# Reshaping a minibinder for a Rhodospirillales response regulator

The binder covered a largely helical surface of a DNA-binding response regulator from Rhodospirillales, where leucine, alanine and phenylalanine side chains lay among charged residues and loops.

Target sequence: MFGLDALAGIRRDFMPRAPAGARGGARPPRSDGRTGGRAPIAVLLIDDRALFGESLAAAINAFAPDVAVSHQRSTTALADLPAALHGADVVLVSIGRADPAKGGVGQLLDALSGGGPHPPVAVLADRPGAVVAAAAARLGLRGVLSGRMPLAEVIAALRLIHGGGTVSPDPGPDPGSDSH

Starting binder, a 76-residue minibinder with three helices: SIDEEEVEQVAYLVYSVIPFENPDEMTEEQKKKRYELMDKLEEKMERVLKESDDPEERLIELVKEFLKEFQEIFEQ

Here is the predicted structure of the unmutated complex.
């Protein structure tokens, strides 16, 4: 059910501010600015929700010229995983509120954890909590991203993971309300 | 089918867009144009959800249109 009240609250939250508790990763990507052949970072986005998956891919492709995102559903990727992974630098599995251990997403994550070389894998979850954190530890994920992150922070996380870093979410962001 | 939580997450995503090529805060004119684009997107999405039995592709097109128009605010 689509409600205008939800969108109004989101609008008020999107004024840029200095993020509380923001700390750069231990290995922020630094460019020396000297490159002759800069292919964009190829991101394979897996999301079984076509509206969100296509929207995220379009947003990143429009606003990060150094990143190129291709979106597939988990069933498409599972049908020929080597082909899906071919040329990908990072795999981003966007799960919304789904359980990362279940369904096509769970099968995909398990297939990636089974060994064999693959790109680094990160999960994007609406509100990552203990279940997602446990999955990240079990699967060796290089990132857990929150659906509450501004797009700029998602893109920065993808760059960091491509450069060999690991991204963890801040526990319980609360930018404007008391903790009480 | 498309549920309220997916629409909310999409709105969160598209409304969080700040061009990386513009490191400063938005001007008041850019903020006003952003709110106008948000109003337009919300109106169109609500109409599609009301009038379409299979809204998914139309909603994706509306999001892509919003992103293009929003990017243009910062290319001036």
């Amino acid at each position: 059910m689509f409600g205008l009240d939800a969108l109004a609250g989101i609008r008020r939250d999107f004024m840029p501010r200095a993020p509380a508790g923001a700390r750069g990763g231990a290995r922020p990507p630094r460019s020396d600015g000297r490159t002759g052949g800069r292919a964009p970072i190829a991101v394979l986005l897996i999301d079984d929700r076509a509206l969100f998956g296509e929207s995220l891919a379009a947003a990143i492709n429009a606003f990060a010229p150094d990143v190129a995102v291709s979106h597939q559903r988990s069933t498409t990727a599972l049908a020929d995983l080597p082909a899906a992974l071919h040329g990908a630098d990072v795999v981003l599995v966007s799960i919304g509120r789904a359980d990362p251990a279940k369904g096509g997403v769970g099968q995909l994550l398990d297939a990636l954890s089974g060994g064999g070389p693959h790109p680094p894998v990160a999960v994007l979850a609406d509100r990552p909590g203990a279940v997602v954190a446990a999955a990240a530890a079990r699967l060796g994920l290089r990132g857990v991203l929150s659906g509450r992150m501004p797009l700029a922070e998602v893109i920065a996380a993808l760059r960091l993971i491509h450069g060999g870093g690991t991204v963890s979410p801040d526990p319980g962001p609360d930018p404007g309300s008391d903790s009480h | 089918s498309i549920d309220e939580e997916e629409v909310e997450q999409v709105a969160y995503l598209v409304y969080s867009v700040i061009p990386f090529e513009n490191p400063d805060e938005m001007t008041e004119e850019q903020k006003k144009k952003r709110y106008e684009l948000m109003d337009k997107l919300e109106e169109k999405m609500e109409r599609v959800l009301k009038e379409s039995d299979d809204p998914e592709e139309r909603l994706i097109e509306l999001v892509k249109e919003f992103l293009k128009e929003f990017q243009e605010i910062f290319e001036q």

All structures and binding effects here were predicted by assessing modelled interfaces, not measured. Each mutant was built from the running best and compared with it. All substitutions were in the binder.

## Mutant 1: Val17 to Trp, Lys64 to Tyr

This pair was predicted to weaken binding greatly. Loop residue Val17 had rested on target Phe63, and tryptophan also reached target Ala59 and Leu151. On helix 3, Tyr64 kept lysine's contact with target Ala58 but lost the salt bridge to target Glu54. Either crowding or the missing charge could have been responsible.

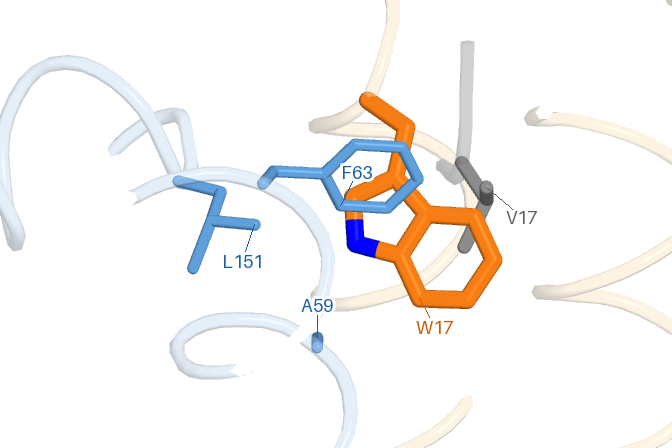
Val17 to Trp near target Ala59, Phe63 and Leu151, with the old side chain gray, the new one orange and target residues blue. Here and below, any dashes link polar atoms that lie close in one sampled model; a bond that most other predictions lack is treated as absent in the text.

## Mutant 2: Glu4 to Ser, Glu8 to Ala

The modelled interaction was essentially unchanged. Early in helix 1, Ser4 gave up glutamate's contact with target Met1, while Ala8 settled against target Ile10, which Glu8 had only grazed. Neither acid appeared essential.

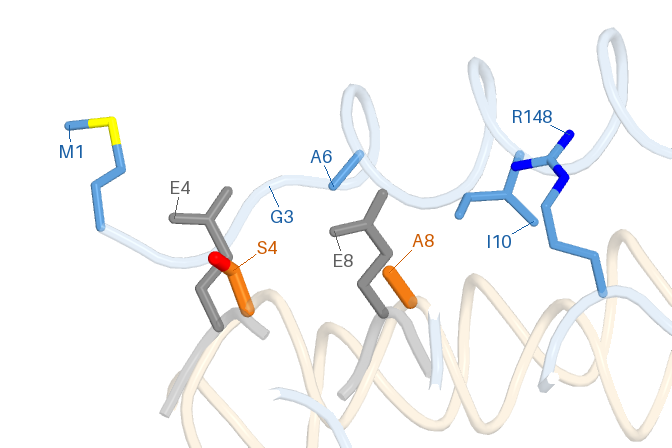
Glu4 to Ser and Glu8 to Ala, with target Met1, Ala6 and Ile10.

## Mutant 3: Ile2 to Met, Glu6 to Lys

This mutant underperformed in silico. Met2 lost isoleucine's hold on target Leu51. Glu6, in helix 1, had lain against target Arg49 and hydrogen-bonded to the backbone of target Leu51 and Phe52; lysine merely touched Leu51, and the binder shifted. A carboxylate can accept bonds from backbone amides whereas lysine cannot, which may explain part of the loss.

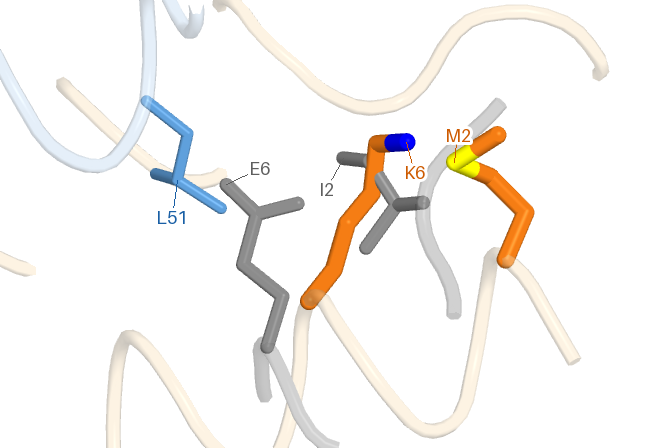
Ile2 to Met and Glu6 to Lys near target Leu51, with the old binder laid onto the new pose.

## Mutant 4: Tyr12 to Phe, Glu42 to Ile, Leu67 to Glu

The combination scored far below the running best, and the binder could not be placed reliably. Previously, Tyr12 had touched target Ile10, Phe14 and Arg148, Glu42 had paired with target Arg11, and Leu67 had covered target Ala58 and Ala59. Putting a charge against those alanines was a plausible, though unisolated, cause.

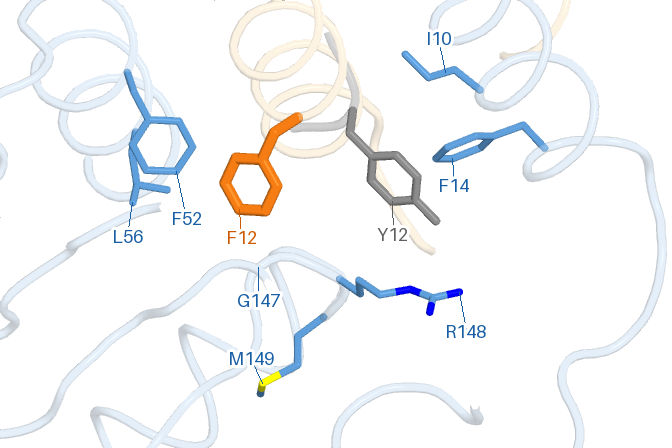
Tyr12 to Phe, with target Ile10, Phe14 and Arg148.

## Mutant 5: Gln9 to Phe, Gln71 to Glu

Predicted binding fell sharply. In helix 1, Phe9 retained contact with target Phe52 but lost glutamine's hydrogen bond to target Arg49. In helix 3, Glu71 lost a bond to the backbone of target Ala62 and its contact with target Phe63. Unlike glutamine, glutamate ordinarily cannot donate to a backbone carbonyl, so both substitutions may have removed useful polar chemistry.

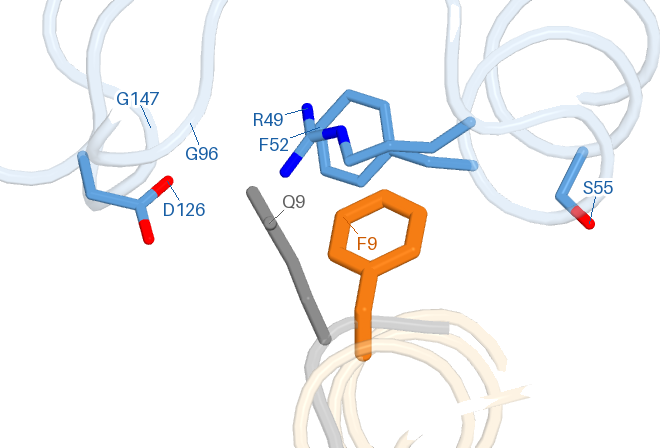
Gln9 to Phe, with target Arg49, Phe52 and Asp126.

## Mutant 6: Glu4 to Asp, Ile60 to Glu, Phe70 to Thr

This mutant scored about level with the running best. Asp4 added a backbone hydrogen bond to target Met1. On helix 3, Thr70 still touched target Phe63, while Glu60 lost isoleucine's contact with target Ala50 and brought a like charge near target Glu54. Gains and losses may have cancelled.

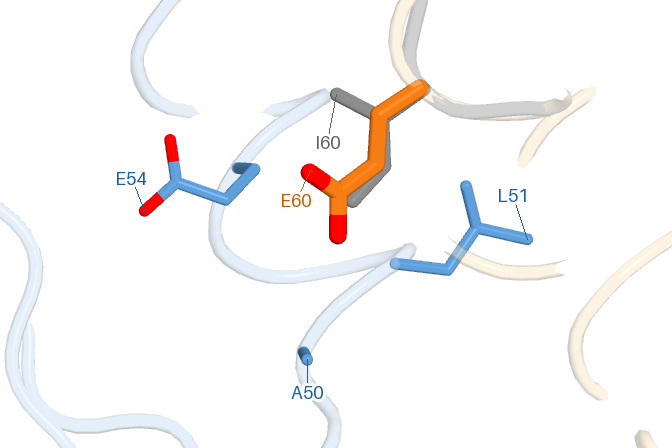
Ile60 to Glu near target Ala50, Leu51 and Glu54, with the old binder laid onto the new pose.

## Mutant 7: Glu6 to Asn, Val7 to Asp

The modelled interaction became much weaker, leaving no trustworthy pose. Asparagine shortened and neutralised the side chain that had bonded to the backbone of target Leu51 and Phe52. Aspartate put a charge where valine had met target Phe2. As in mutant 3, losing Glu6 was a suspect, but it did not change alone.

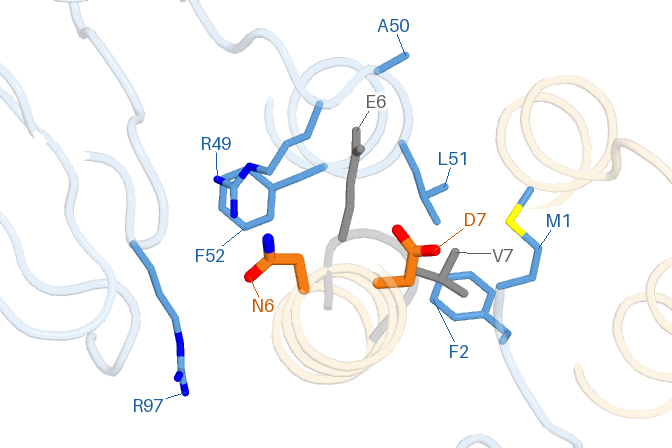
Glu6 to Asn and Val7 to Asp, with target Phe2, Arg49, Leu51 and Phe52.

## Mutant 8: Leu13 to Arg, Leu59 to Ala, Leu67 to Val

These substitutions underperformed by a wide margin in silico. Leu13, in helix 1, had nestled among target Phe52, Ser55, Leu56 and Leu151. Of these, arginine kept only Phe52, bonding to the backbone of target Gly147 as the binder moved. Ala59 still touched target Leu51, but Val67 lost target Ala58. The new hydrogen bond apparently could not replace so much nonpolar packing.

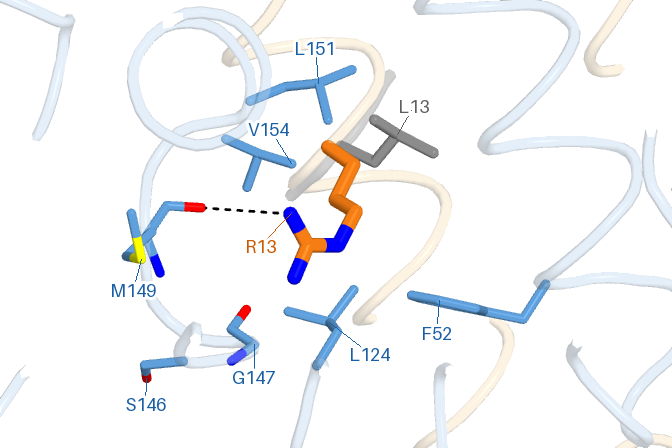
Leu13 to Arg, with target Phe52, Gly147 and Leu151.

## Mutant 9: Leu67 to Phe, Gln71 to Lys

This pair was predicted to strengthen binding and became the running best. On helix 3, Phe67 kept leucine's contacts with target Ala58 and Ala59 and added target Ser55 and Phe63. Lys71, also a hydrogen-bond donor, preserved the bond to the backbone of target Ala62. The ring's broader coverage was the likelier source of the gain, although neither substitution was tried alone.

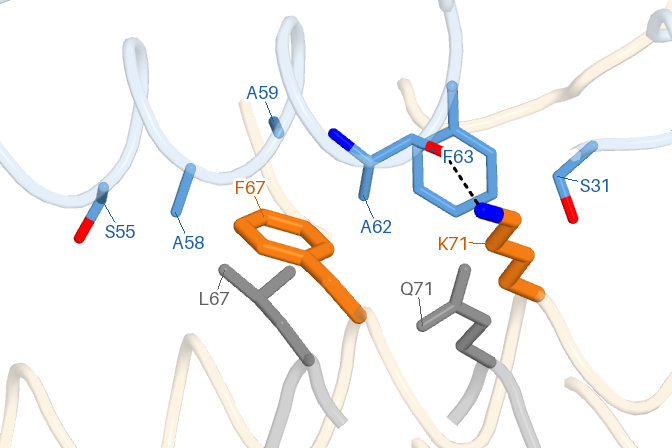
Leu67 to Phe and Gln71 to Lys, with target Ser55, Ala58, Ala59, Ala62 and Phe63.

## Mutant 10: Tyr15 to Asp, Val63 to Leu, Lys71 to Trp

The mutant scored below the new running best. In helix 1, Asp15 touched target Arg11 instead of tyrosine's partner, target Phe14. On helix 3, Leu63 only brushed target Ser55, where valine had fitted closely. Trp71 stayed against target Phe63 but lost the bond to target Ala62, a possible cost shared with mutant 5.

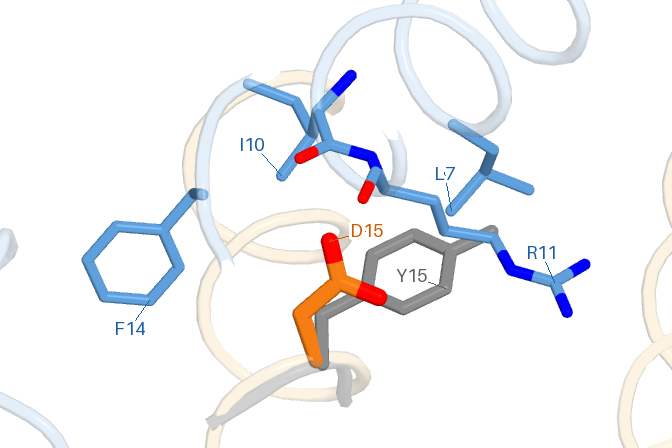
Tyr15 to Asp, with target Arg11 and Phe14.

## Mutant 11: Tyr12 to Arg, Asn22 to Ser, Glu42 to Ser

Predicted binding held steady. Arg12 lost tyrosine's hydrogen bond to target Arg148, and Ser42, in helix 2, lost the salt bridge to target Arg11. Loop position 22 had no stable partner either way. The binder shifted and picked up contacts elsewhere, including binder Phe20 on target Phe63, which perhaps compensated.

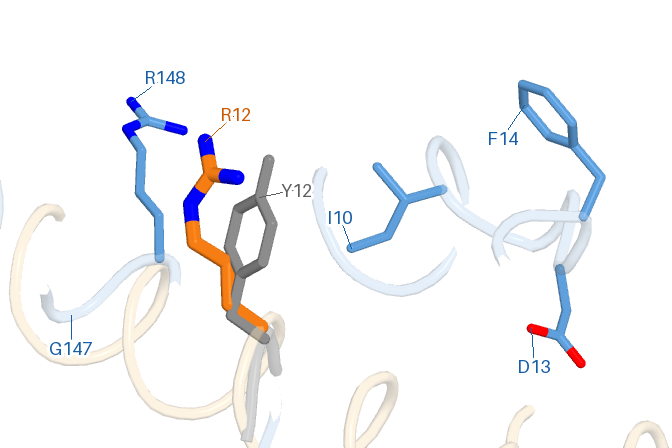
Tyr12 to Arg, with target Ile10, Phe14 and Arg148.

## Mutant 12: Asp39 to Gln, Ile60 to Met

The modelled interaction got weaker. In helix 2, Asp39 had no stable partner in the running best, and glutamine scarcely reached target Arg11. Met60 kept target Leu51 and Glu54 but lost target Ala50, and the pose moved. Glu60 had also lost Ala50 in mutant 6 without a net penalty, so that contact alone did not explain the result.

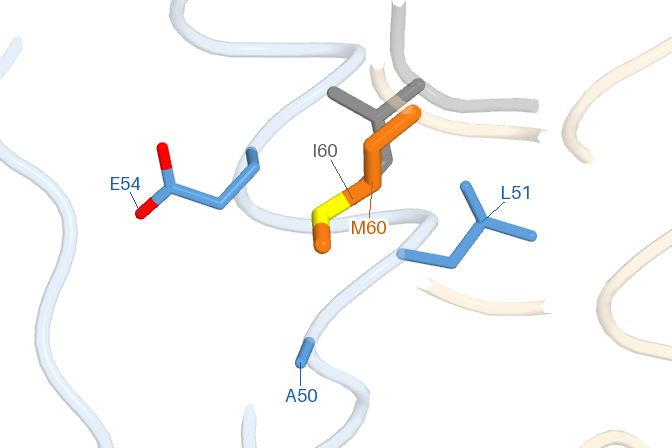
Ile60 to Met, with target Ala50, Leu51 and Glu54.

## Mutant 13: Gln9 to Ser, Glu21 to Val

This pair made no appreciable difference in silico. Despite a shift in pose, Ser9 preserved the contact with target Phe52 and the hydrogen bond to target Asp126 that glutamine made in the running best. Loop residue Val21 lost glutamate's contacts with target Arg23 and Gly24. A small polar group seemed sufficient at position 9.

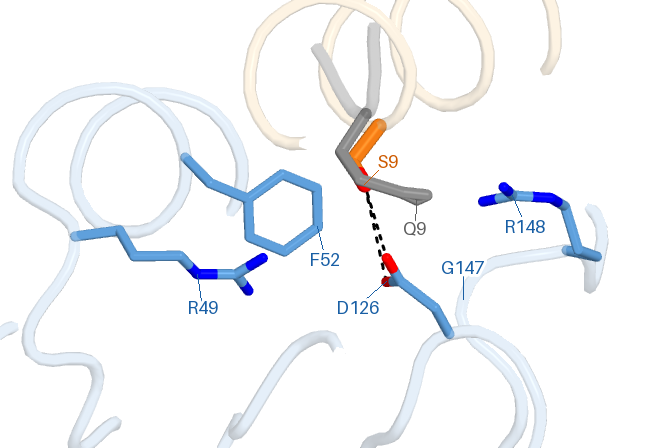
Gln9 to Ser, with target Phe52 and Asp126.

## Mutant 14: Gln9 to Asn, Glu42 to Gln

The mutant scored on a par with the running best. In a shifted pose, Asn9 hydrogen-bonded to target Asp126 and Arg148. Gln42 stayed against target Leu7 and exchanged the salt bridge with target Arg11 for a backbone bond to target Leu4. Together with mutant 11, this suggested that position 42 did not need its charge.

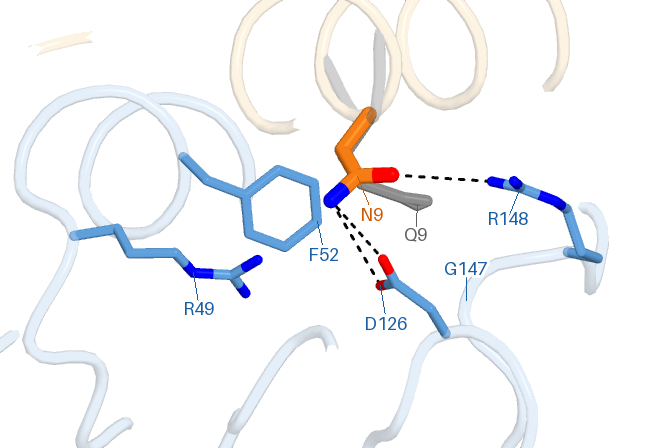
Gln9 to Asn, with target Phe52, Asp126 and Arg148.

## Mutant 15: Glu8 to Lys, Glu21 to Gln, Phe67 to Asp

A large loss of binding was predicted, and no dependable pose emerged. Lys8 reversed a charge near target Arg97 and Arg148, and Gln21 neutralised one beside target Arg23. Both acids had been replaced before without net harm. Suspicion therefore fell mainly on Asp67, which replaced the ring covering target Ala58, Ala59 and Phe63 with a charge, echoing mutant 4.

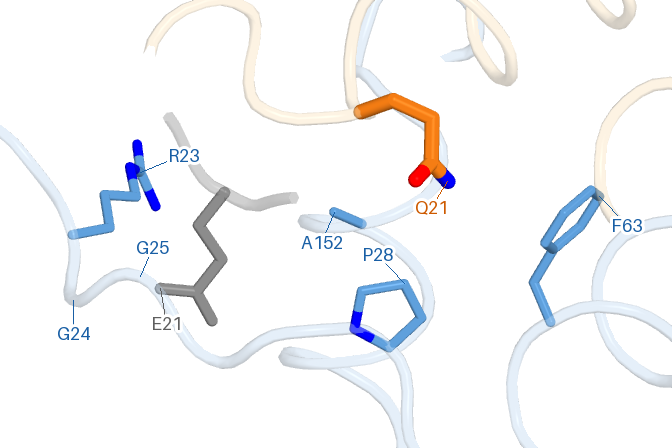
Glu21 to Gln near target Arg23 and Gly24, with the mutant laid onto the earlier design's pose.

## Mutant 16: Ile18 to Val, Leu59 to Val

These substitutions scored below the running best. Loop position 18 had no lasting target contact before or after, and Val59, in helix 3, still touched target Leu51. The contacts did not explain the loss, although smaller side chains might have loosened the binder's own packing.

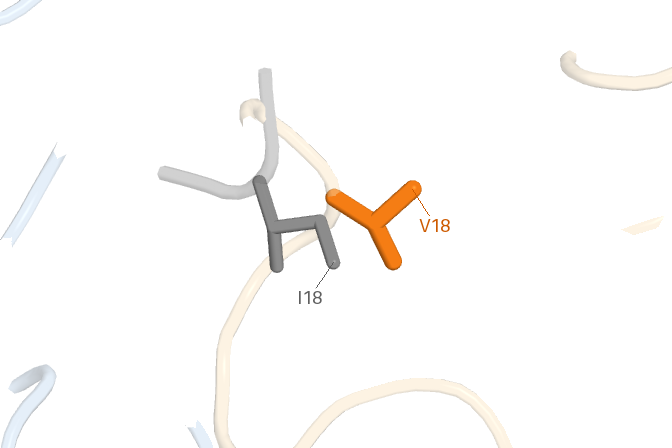
Ile18 to Val, with no target residue close enough to be drawn.

## Mutant 17: Glu5 to Asp, Tyr12 to Arg

The modelled interaction stayed about as strong. In helix 1, Asp5 preserved the salt bridge to target Arg97. As the pose shifted, Arg12 lay against target Ile10 and Phe14, trading tyrosine's bond to target Arg148 for a nearby like charge. Tyrosine again appeared replaceable here.

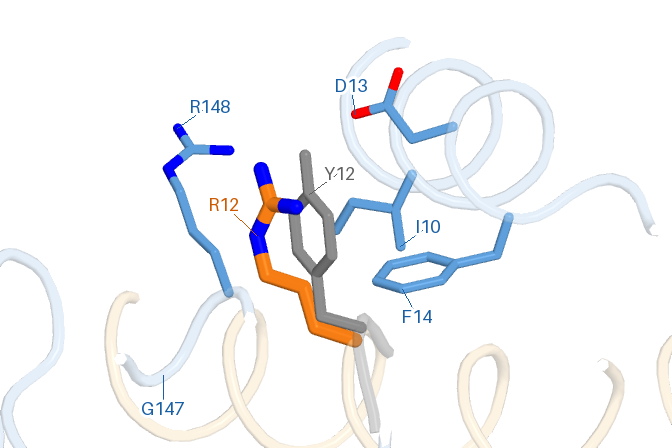
Tyr12 to Arg, with target Ile10, Phe14 and Arg148.

## Mutant 18: Glu5 to Ala, Tyr15 to Asn, Asn22 to Ser

This mutant outperformed the running best in silico and replaced it. Ala5 still touched target Arg97, without the salt bridge. Asn15 exchanged tyrosine's contact with target Phe14 for a hydrogen bond to the backbone of target Gly9, while Ser22 remained unengaged. Binder Val7 gained contacts with target Ala6 and Leu7, and binder Val14 with target Ile10. A closer fit to the target's N-terminal helix may have helped, but no single substitution could be credited.

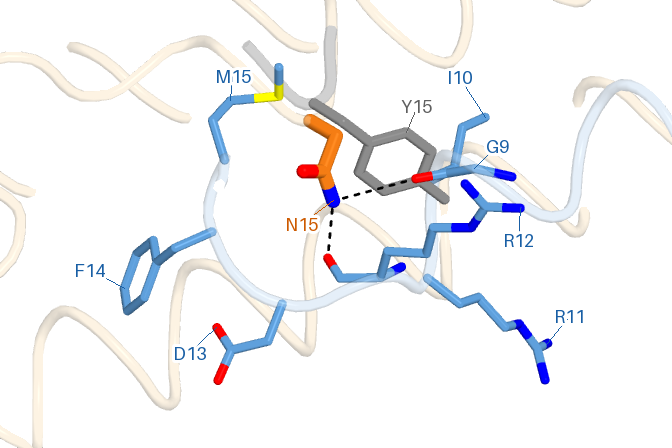
Tyr15 to Asn, with target Gly9, Ile10 and Phe14.

## The overall best design

Mutant 18 scored above the starting binder and had a confidently predicted interface. It carried Leu67 to Phe and Gln71 to Lys from mutant 9, plus Glu5 to Ala, Tyr15 to Asn and Asn22 to Ser.

Final sequence: SIDEAEVEQVAYLVNSVIPFESPDEMTEEQKKKRYELMDKLEEKMERVLKESDDPEERLIELVKEFFKEFKEIFEQ

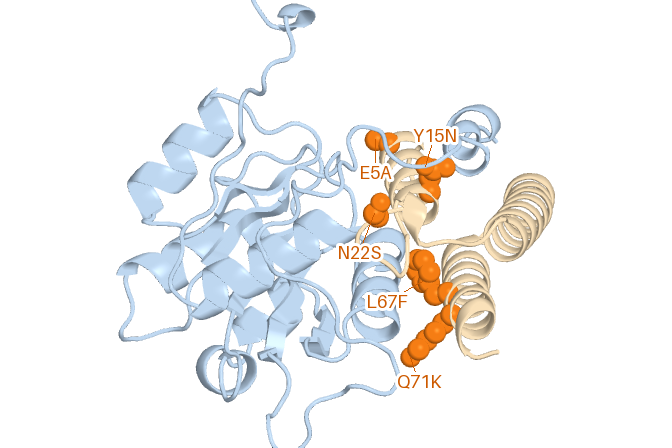
The final complex, with the target pale blue, the binder pale orange and side chains differing from the start as orange spheres.

## What this target wanted from a binder

Because substitutions always came in groups, these preferences were inferences. The predictions favored a nonpolar centre, with binder Leu13 among target Phe52, Leu56 and Leu151, and binder Phe67 across target Ala58, Ala59 and Phe63. They also favored keeping binder Leu59 and Val63 against target Leu51 and Ser55, respectively.

Around that centre, the models preferred binder Glu6 at the backbone of target Leu51 and Phe52, and a flexible donor such as lysine or glutamine at binder position 71, facing target Ala62. Binder position 9 accepted glutamine, serine or asparagine, and the best design had a neutral amide at 15. Binder positions 4, 5, 12 and 42 were more forgiving.

The predictions argued against charges at binder positions 7, 13 and 67, bulky rings at 9 and 71, shortening Leu59, and placing aromatics at 17 and 64 together.